# Mutating a minibinder against a Puccinia Ecp2-domain protein

The target is the Ecp2 effector protein domain-containing protein from Puccinia graminis f. sp. tritici.

Target sequence: MSVYKFLMISVGLLSYSPLSAAKSCYHALVDVNQCTDAASKIPYSGDDKSMMFTSDKPENVQSGRCSVTVVRETLTDTSAVAPKADIDAAIQTILGCAQHSGMTEVSTKGSSILVTIHAA

Starting minibinder: QKQYGPNILELDLPKEEVKKLKTLAELRDLFLKRAKELGIPISASKSRSAISIEPAEDDPNSYSVRFILEEEQ

Here is the predicted structure of the unmutated complex.
Amino acid sequence: MSVYKFLMISVGLLSYSPLSAAKSCYHALVDVNQCTDAASKIPYSGDDKSMMFTSDKPENVQSGRCSVTVVRETLTDTSAVAPKADIDAAIQTILGCAQHSGMTEVSTKGSSILVTIHAA
Amino acid sequence: QKQYGPNILELDLPKEEVKKLKTLAELRDLFLKRAKELGIPISASKSRSAISIEPAEDDPNSYSVRFILEEEQ
């Protein structure tokens, strides 16, 4: 009986680790300046103070050999939206990978938004 | 046949099948099933990003879907 209680507690504590941030780095090398320029092409809705990513389809933008994709994990979830600042932070996180390419998730009120930097 | 980055593949998928899907995981599964039907060898991939979903140029009943197949670390 007591063994089950300890196992449940241990699993719960491990589930809250902040080190489980959703970043995956890729092997393909991309240029940071090209990726930053590509990111400037991501379409946002709203005015200058409150730009939001709201697209209901994959958005793929490119500069040179760097491509950036922003897409909802659940394509039909209209509550999966995020401010531009959160998308920009995700891009900076991926640029921290050794080859500057990879993927990370952005949390929303709905399902996650996936941000990917990859070779074009 | 188009040249893309090292782990990007484009396939035509039937519109009626794509429209039934809710998630990238389901879209990835349909994509991999179609690749297998065409005899295209694909290494296992954990990427869930579709790059684009566009109407196919040559087939009004298909979407042209590009997908990242890169292995996550």

All structures and binding outcomes here were computed, and none was measured.

## Design 1: A50W

A50W was predicted to be strongly deleterious. A50, on the binder's second strand, only grazed the target's P58, T69 and V71, while tryptophan packed against P58 and V71. Closer contact did not make a better complex, perhaps because the position is sensitive to side-chain size. The starting design remained the incumbent, the best so far.

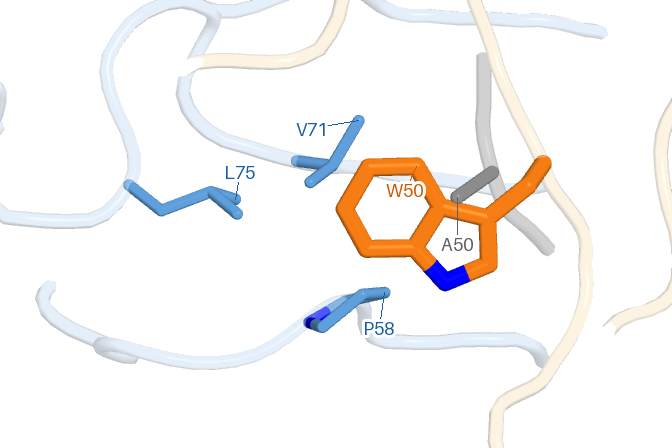
A50W beside target P58, V71 and L75, with the old side chain in gray, the new one in orange and target residues in blue. Here and below, any dashes link polar atoms that lie close in one sampled model; the text goes by what most predictions agree on, which may be fewer bonds.

## Design 2: S52D

The modelled interface deteriorated with S52D, and the mutation was dropped. Serine and aspartate at this second-strand position both just brushed the target's P58, so the contacts do not explain the result. One possibility is that aspartate, which generally favors strands less than serine does, suited the backbone poorly.

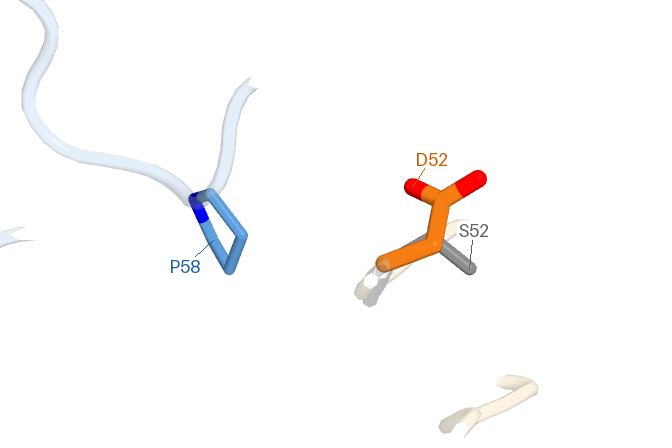
S52D next to target P58.

## Design 3: L24Y

L24Y was predicted to destabilize the complex severely and was discarded. L24, in the binder's second helix, packed against the target's V71, R72, E73, L75 and L114, and made a backbone hydrogen bond with E73. With tyrosine, no reliable binding pose emerged. A rigid ring tipped with a hydroxyl probably fits badly into a site that accommodates a compact, branched hydrocarbon.

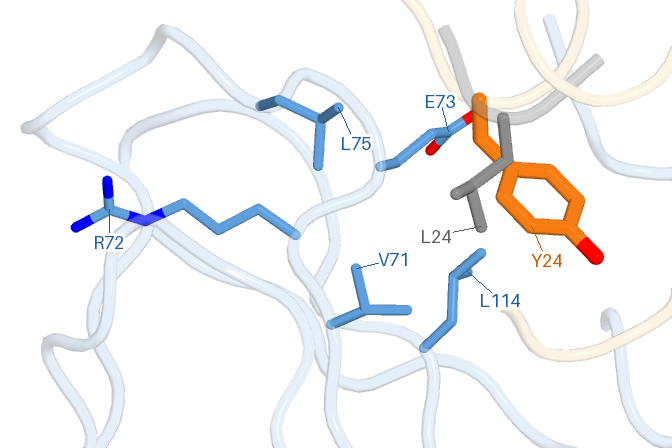
L24Y with target V71, R72, E73, L75 and L114.

## Design 4: A50G

A50G was expected to reduce affinity sharply, so alanine stayed. Glycine traded light contact with the target's P58, T69 and V71 for equally faint contact with Y26, M103 and T116. Binder I51 lost its packing on N60 and H118, and binder I68 came off T116.

Both enlarging and removing this side chain had now been costly. Alanine may be small enough to fit while holding the strand steadier than flexible glycine can.

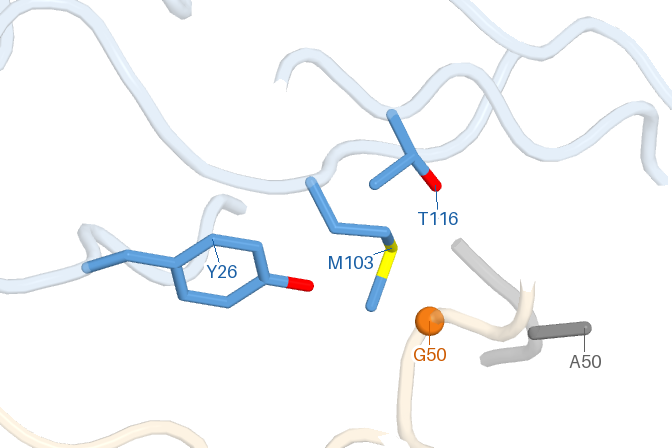
A50G with target Y26, M103 and T116, the old binder superimposed on the new pose.

## Design 5: E70K

E70K was predicted to be deleterious and was not kept. E70, on the binder's third strand, had rested against the target's Y26, whereas lysine found no lasting partner. Binder E72 also stopped packing on target S24, and binder Q73 on C25. In this pose, the longer, oppositely charged side chain seems to have loosened the whole end of the strand.

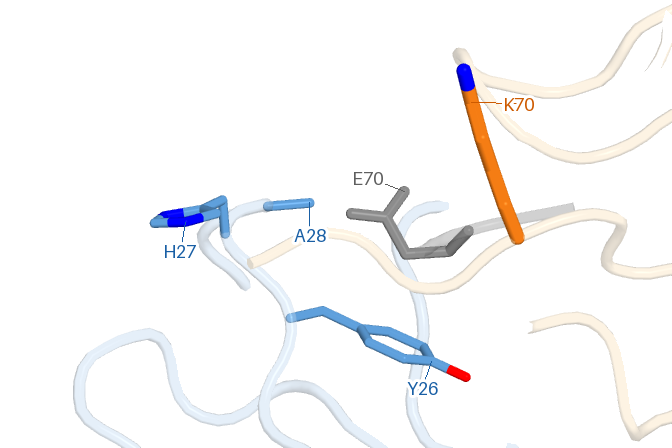
E70K near target Y26, H27 and A28.

## Design 6: R48Y

With R48Y the modelled interface improved, and this design became the incumbent. The binder's second strand gave up a salt bridge between R48 and the target's E73, and tyrosine made no persistent contact in its place.

The gains came elsewhere. Binder I51 packed on target T69, E70 packed on H118, and E71 formed a backbone hydrogen bond with H27, although I68 left T116. The benefit was presumably indirect, perhaps because tyrosine suits a strand well and helped the sheet settle against the target.

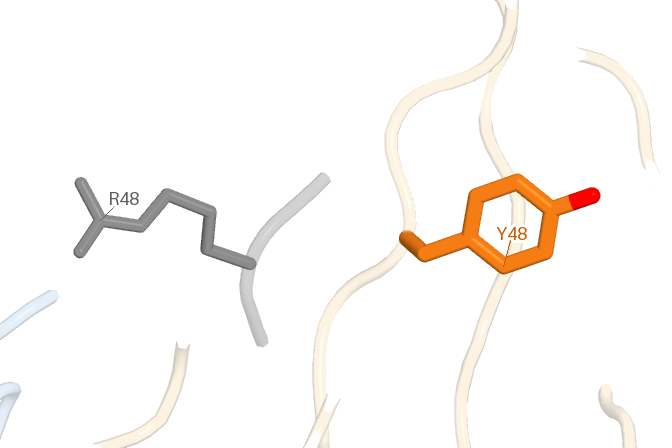
R48Y with the old binder superimposed on the new pose and no target residue near enough to draw.

## Design 7: E70A

Added to the R48Y incumbent, E70A was predicted to destabilize the complex, and it was set aside. Glutamate had packed against both Y26 and H118 of the target, while alanine retained only Y26. In this arrangement, a methyl group was probably too short to span the space between the two rings.

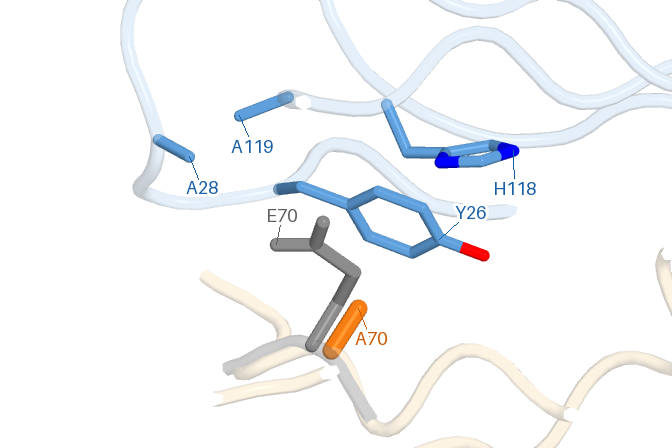
E70A among target Y26, A28, H118 and A119.

## Design 8: S47M

S47M was expected to reduce affinity, leaving the incumbent in place. Serine, on the binder's second strand, lay at the fringe of the target's Y26, and methionine only skimmed S24 and M103. Meanwhile, binder E70 lost its packing on H118, and binder E72 its packing on Y26. The larger, nonpolar side chain may have disturbed its neighbors without finding a good seat itself.

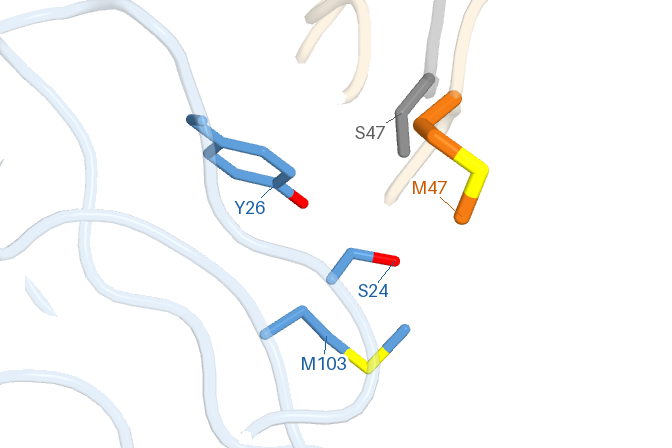
S47M with target S24, Y26 and M103.

## Design 9: S52D

S52D, now on the R48Y background, was again predicted to be deleterious and was rejected. Both side chains still made only glancing contact with the target's P58. The repeat suggests a cost in the aspartate itself, such as an unpaired charge or poor strand preference, but the contacts cannot say which.

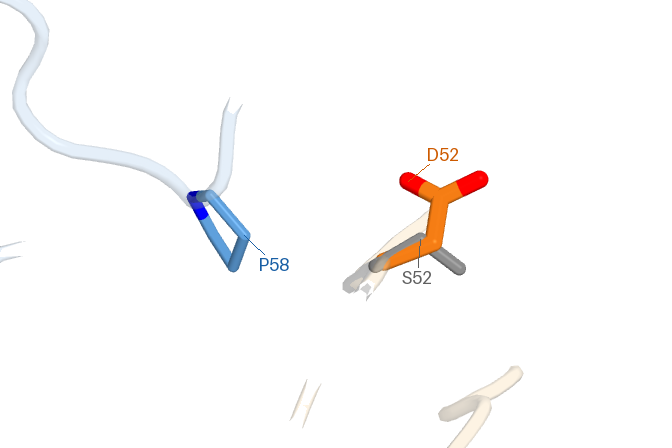
S52D alongside target P58.

## Design 10: E72K

The modelled interface deteriorated under E72K, so glutamate was retained. E72, late in the binder's third strand, hydrogen-bonded to the target's S24 and packed against S24 and Y26. Lysine preserved only the backbone hydrogen bond to H27. A carboxylate can accept a hydrogen bond from serine and lysine's ammonium group cannot, which plausibly accounts for part of the loss.

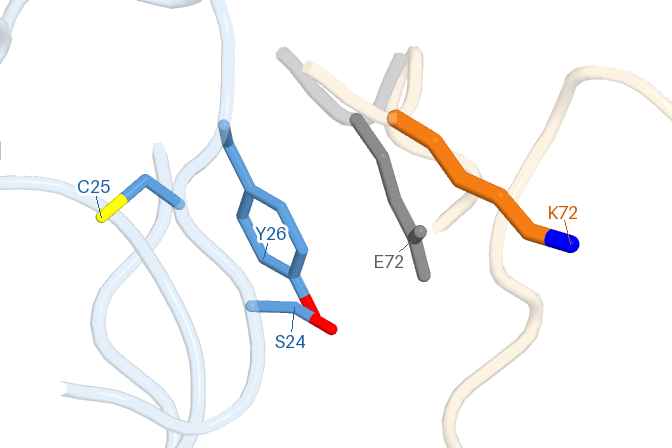
E72K beside target S24, C25 and Y26.

## Design 11: I51A

I51A was predicted to destabilize the complex and went no further. Isoleucine reached from the binder's second strand to pack on the target's N60 and T69, while alanine merely grazed P58 and T69. Binder L24 also lost its packing on R72. Branched bulk seems useful here even against polar residues, whose carbon atoms still offer a surface to pack on.

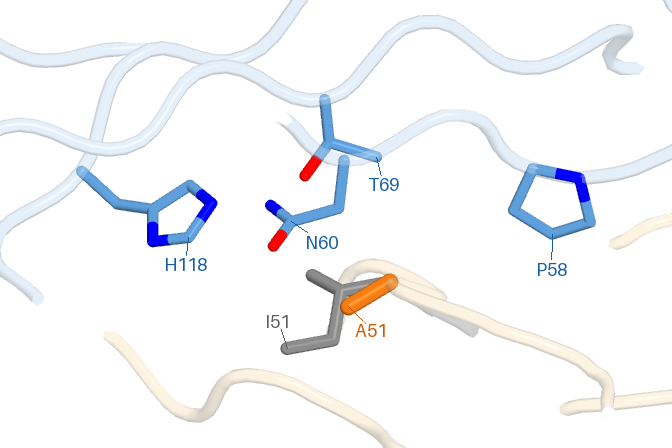
I51A with target P58, N60, T69 and H118.

## Design 12: P6I

P6I was expected to enhance affinity, and R48Y+P6I became the incumbent. Proline, in the binder's first strand, had no consistent target contact, whereas isoleucine packed on the target's Y26. The pose shifted and the binder's N-terminus engaged, with Q1 on target C25 and Q3 on C25 and H27.

In exchange, binder I51 left T69, E70 left H118, and E71 lost its backbone bond to H27. Isoleucine offers a nonpolar surface to the tyrosine ring and restores the backbone NH that proline lacks. Either could have helped the first strand join the interface.

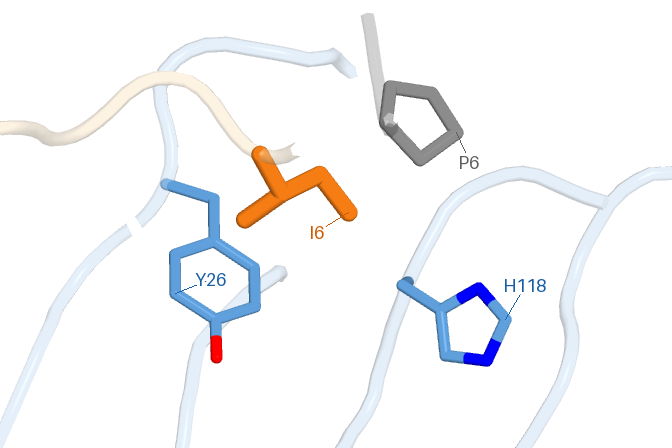
P6I with target Y26 and H118, the old binder superimposed on the new pose.

## Design 13: S47V

The modelled interface deteriorated markedly with S47V, and serine stayed. S47 had lightly touched the target's S24 and M103, but valine held no contact. The binder shifted, pulling Q1 and Q3 away from target C25 and H27.

Binder E71 regained its backbone bond to H27, and E72 its hydrogen bond and packing with S24, evidently without making up the difference. Together with S47M, this suggests that the position prefers a small polar side chain to a larger hydrophobic one.

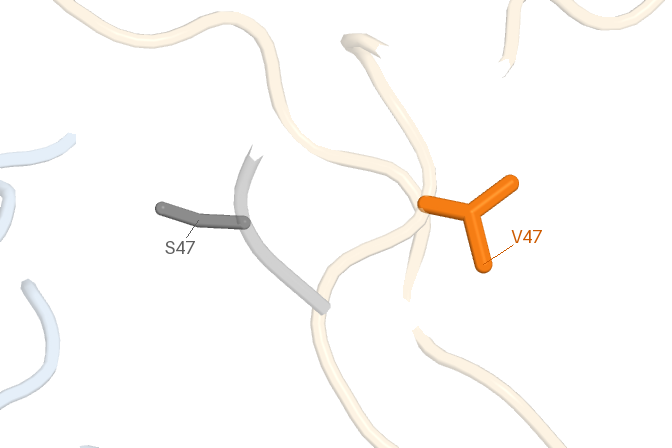
S47V with the old binder superimposed on the new pose and no target residue within drawing range.

## Design 14: Q1L

Q1L was predicted to be highly deleterious, and the incumbent stood. Glutamine at the binder's N-terminal tip had packed on the target's C25, while leucine did not settle against the target at all. As the pose moved, binder Q3 lost C25 and H27, and Y4 lost S24.

Binder I51 returned to T69, and E71 packed and made a backbone bond with H27. The large penalty probably reflects the loosening of the whole N-terminal segment, though the contacts leave open why leucine triggered it.

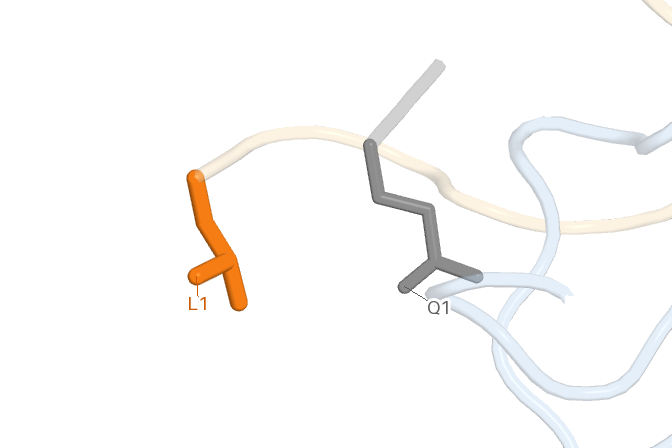
Q1L with the old binder superimposed on the new pose and no target residue close enough to show.

## Design 15: K22T

K22T was predicted to be neutral and was not carried forward. This binder loop residue made a backbone hydrogen bond with the target's L75 as either lysine or threonine. Threonine added packing on target T76, to no clear benefit. The tolerance is consistent with an interaction made mainly through the main chain.

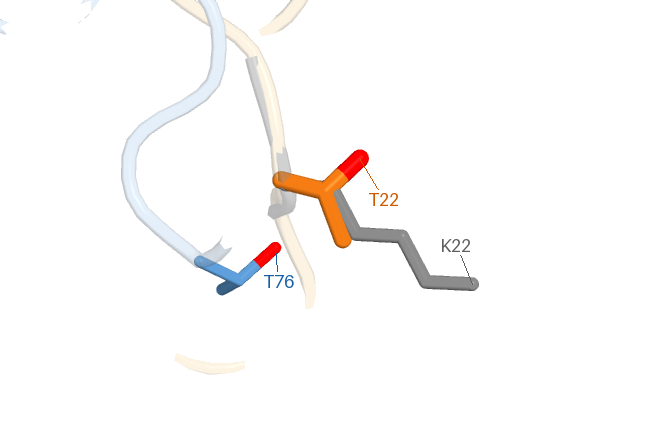
K22T next to target T76.

## Design 16: E70D

E70D was expected to reduce affinity substantially and was dropped. In the incumbent's pose, binder E70 hydrogen-bonded to the target's S24 and Y26 and packed on Y26. Aspartate kept the Y26 interactions but lost the bond to S24. The pose also shifted, taking binder Q1 and Q3 off C25 and Y4 off S24.

Aspartate holds the same charge closer to the backbone. Satisfying that shorter carboxylate may have drawn the binder into a position that suited its N-terminus poorly.

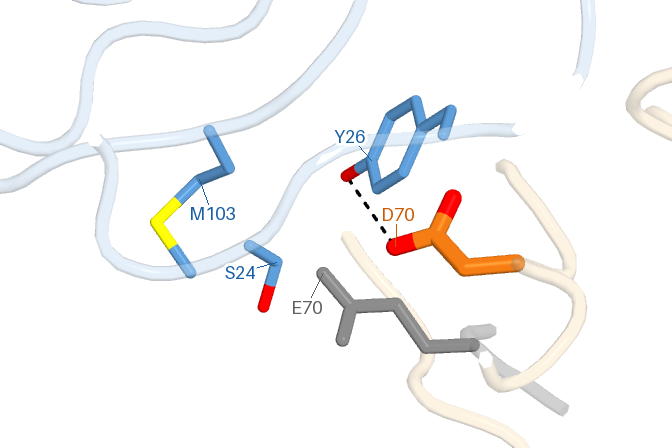
E70D with target S24, Y26 and M103.

## Design 17: E70A

On the R48Y+P6I background, E70A was predicted to be beneficial, and it joined the incumbent. Alanine gave up the hydrogen bonds to the target's S24 and Y26 and only brushed Y26. However, binder S47 now hydrogen-bonded to S24, and binder Y4 packed on C25, while Q3 lost its C25 contact.

The same mutation had been unfavorable in design 7, where it removed packing on H118. After P6I that packing was already gone, and deleting the carboxylate may have freed S24 to pair with the binder's serine. The value of a side chain appears to depend on the pose around it.

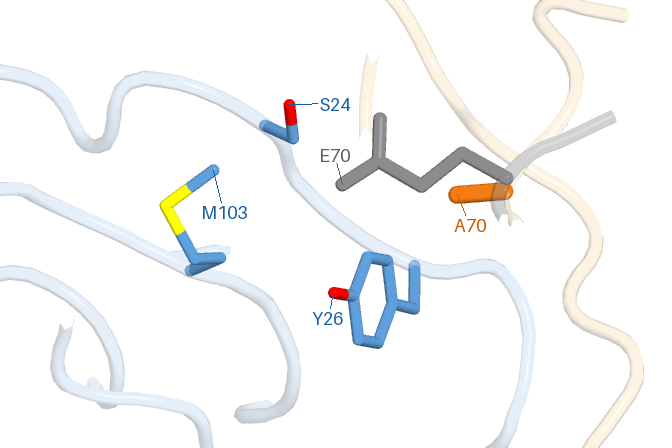
E70A beside target S24, Y26 and M103.

## What the target wants from a binder

The best design was P6I+R48Y+E70A. Its modelled interface was confident and greatly improved over the start.

Final sequence: QKQYGINILELDLPKEEVKKLKTLAELRDLFLKRAKELGIPISASKSYSAISIEPAEDDPNSYSVRFILAEEQ

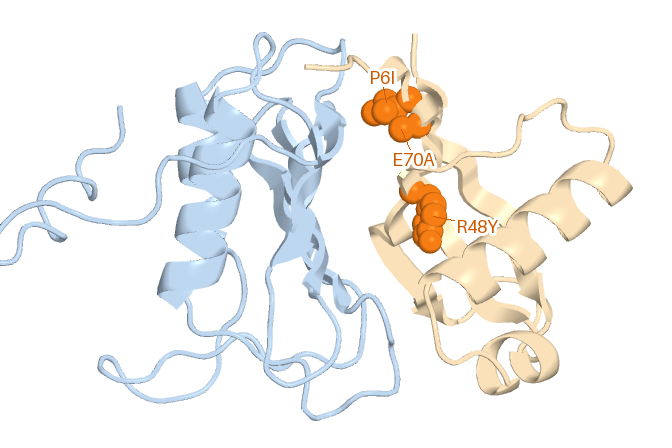
The final complex, with the target in pale blue, the binder in pale orange and the mutated side chains as orange spheres.

The predictions favor a binder that lays its N-terminus along the target's S24 to H27 stretch. In the final model, binder Y4 packed on S24, C25 and Y26 and made backbone hydrogen bonds with C25 and H27. Q1 packed on C25, while Q3 and Q73 met H27. This region seems to want a strand-friendly hydrophobe at binder position 6, glutamine rather than leucine at 1, and a small hydrogen-bonding residue at 47. Alanine was favored at 70 only once P6I was in place.

Elsewhere, the models favor branched aliphatic side chains. Binder L24 sat against target V71, R72, E73, L75 and L114, supported by backbone bonds to E73 and, from binder position 22, to L75. Binder I51 covered N60 and H118, I8 and I68 also met H118, and I53 rested on P58. Tyrosine was preferred at 48, even at the price of a salt bridge.

The predictions argue against tyrosine at binder position 24, tryptophan or glycine at 50, alanine at 51, and methionine or valine at 47. They also disfavor aspartate at 52 or 70 and, in the earlier poses where it was tried, lysine at 70 or 72.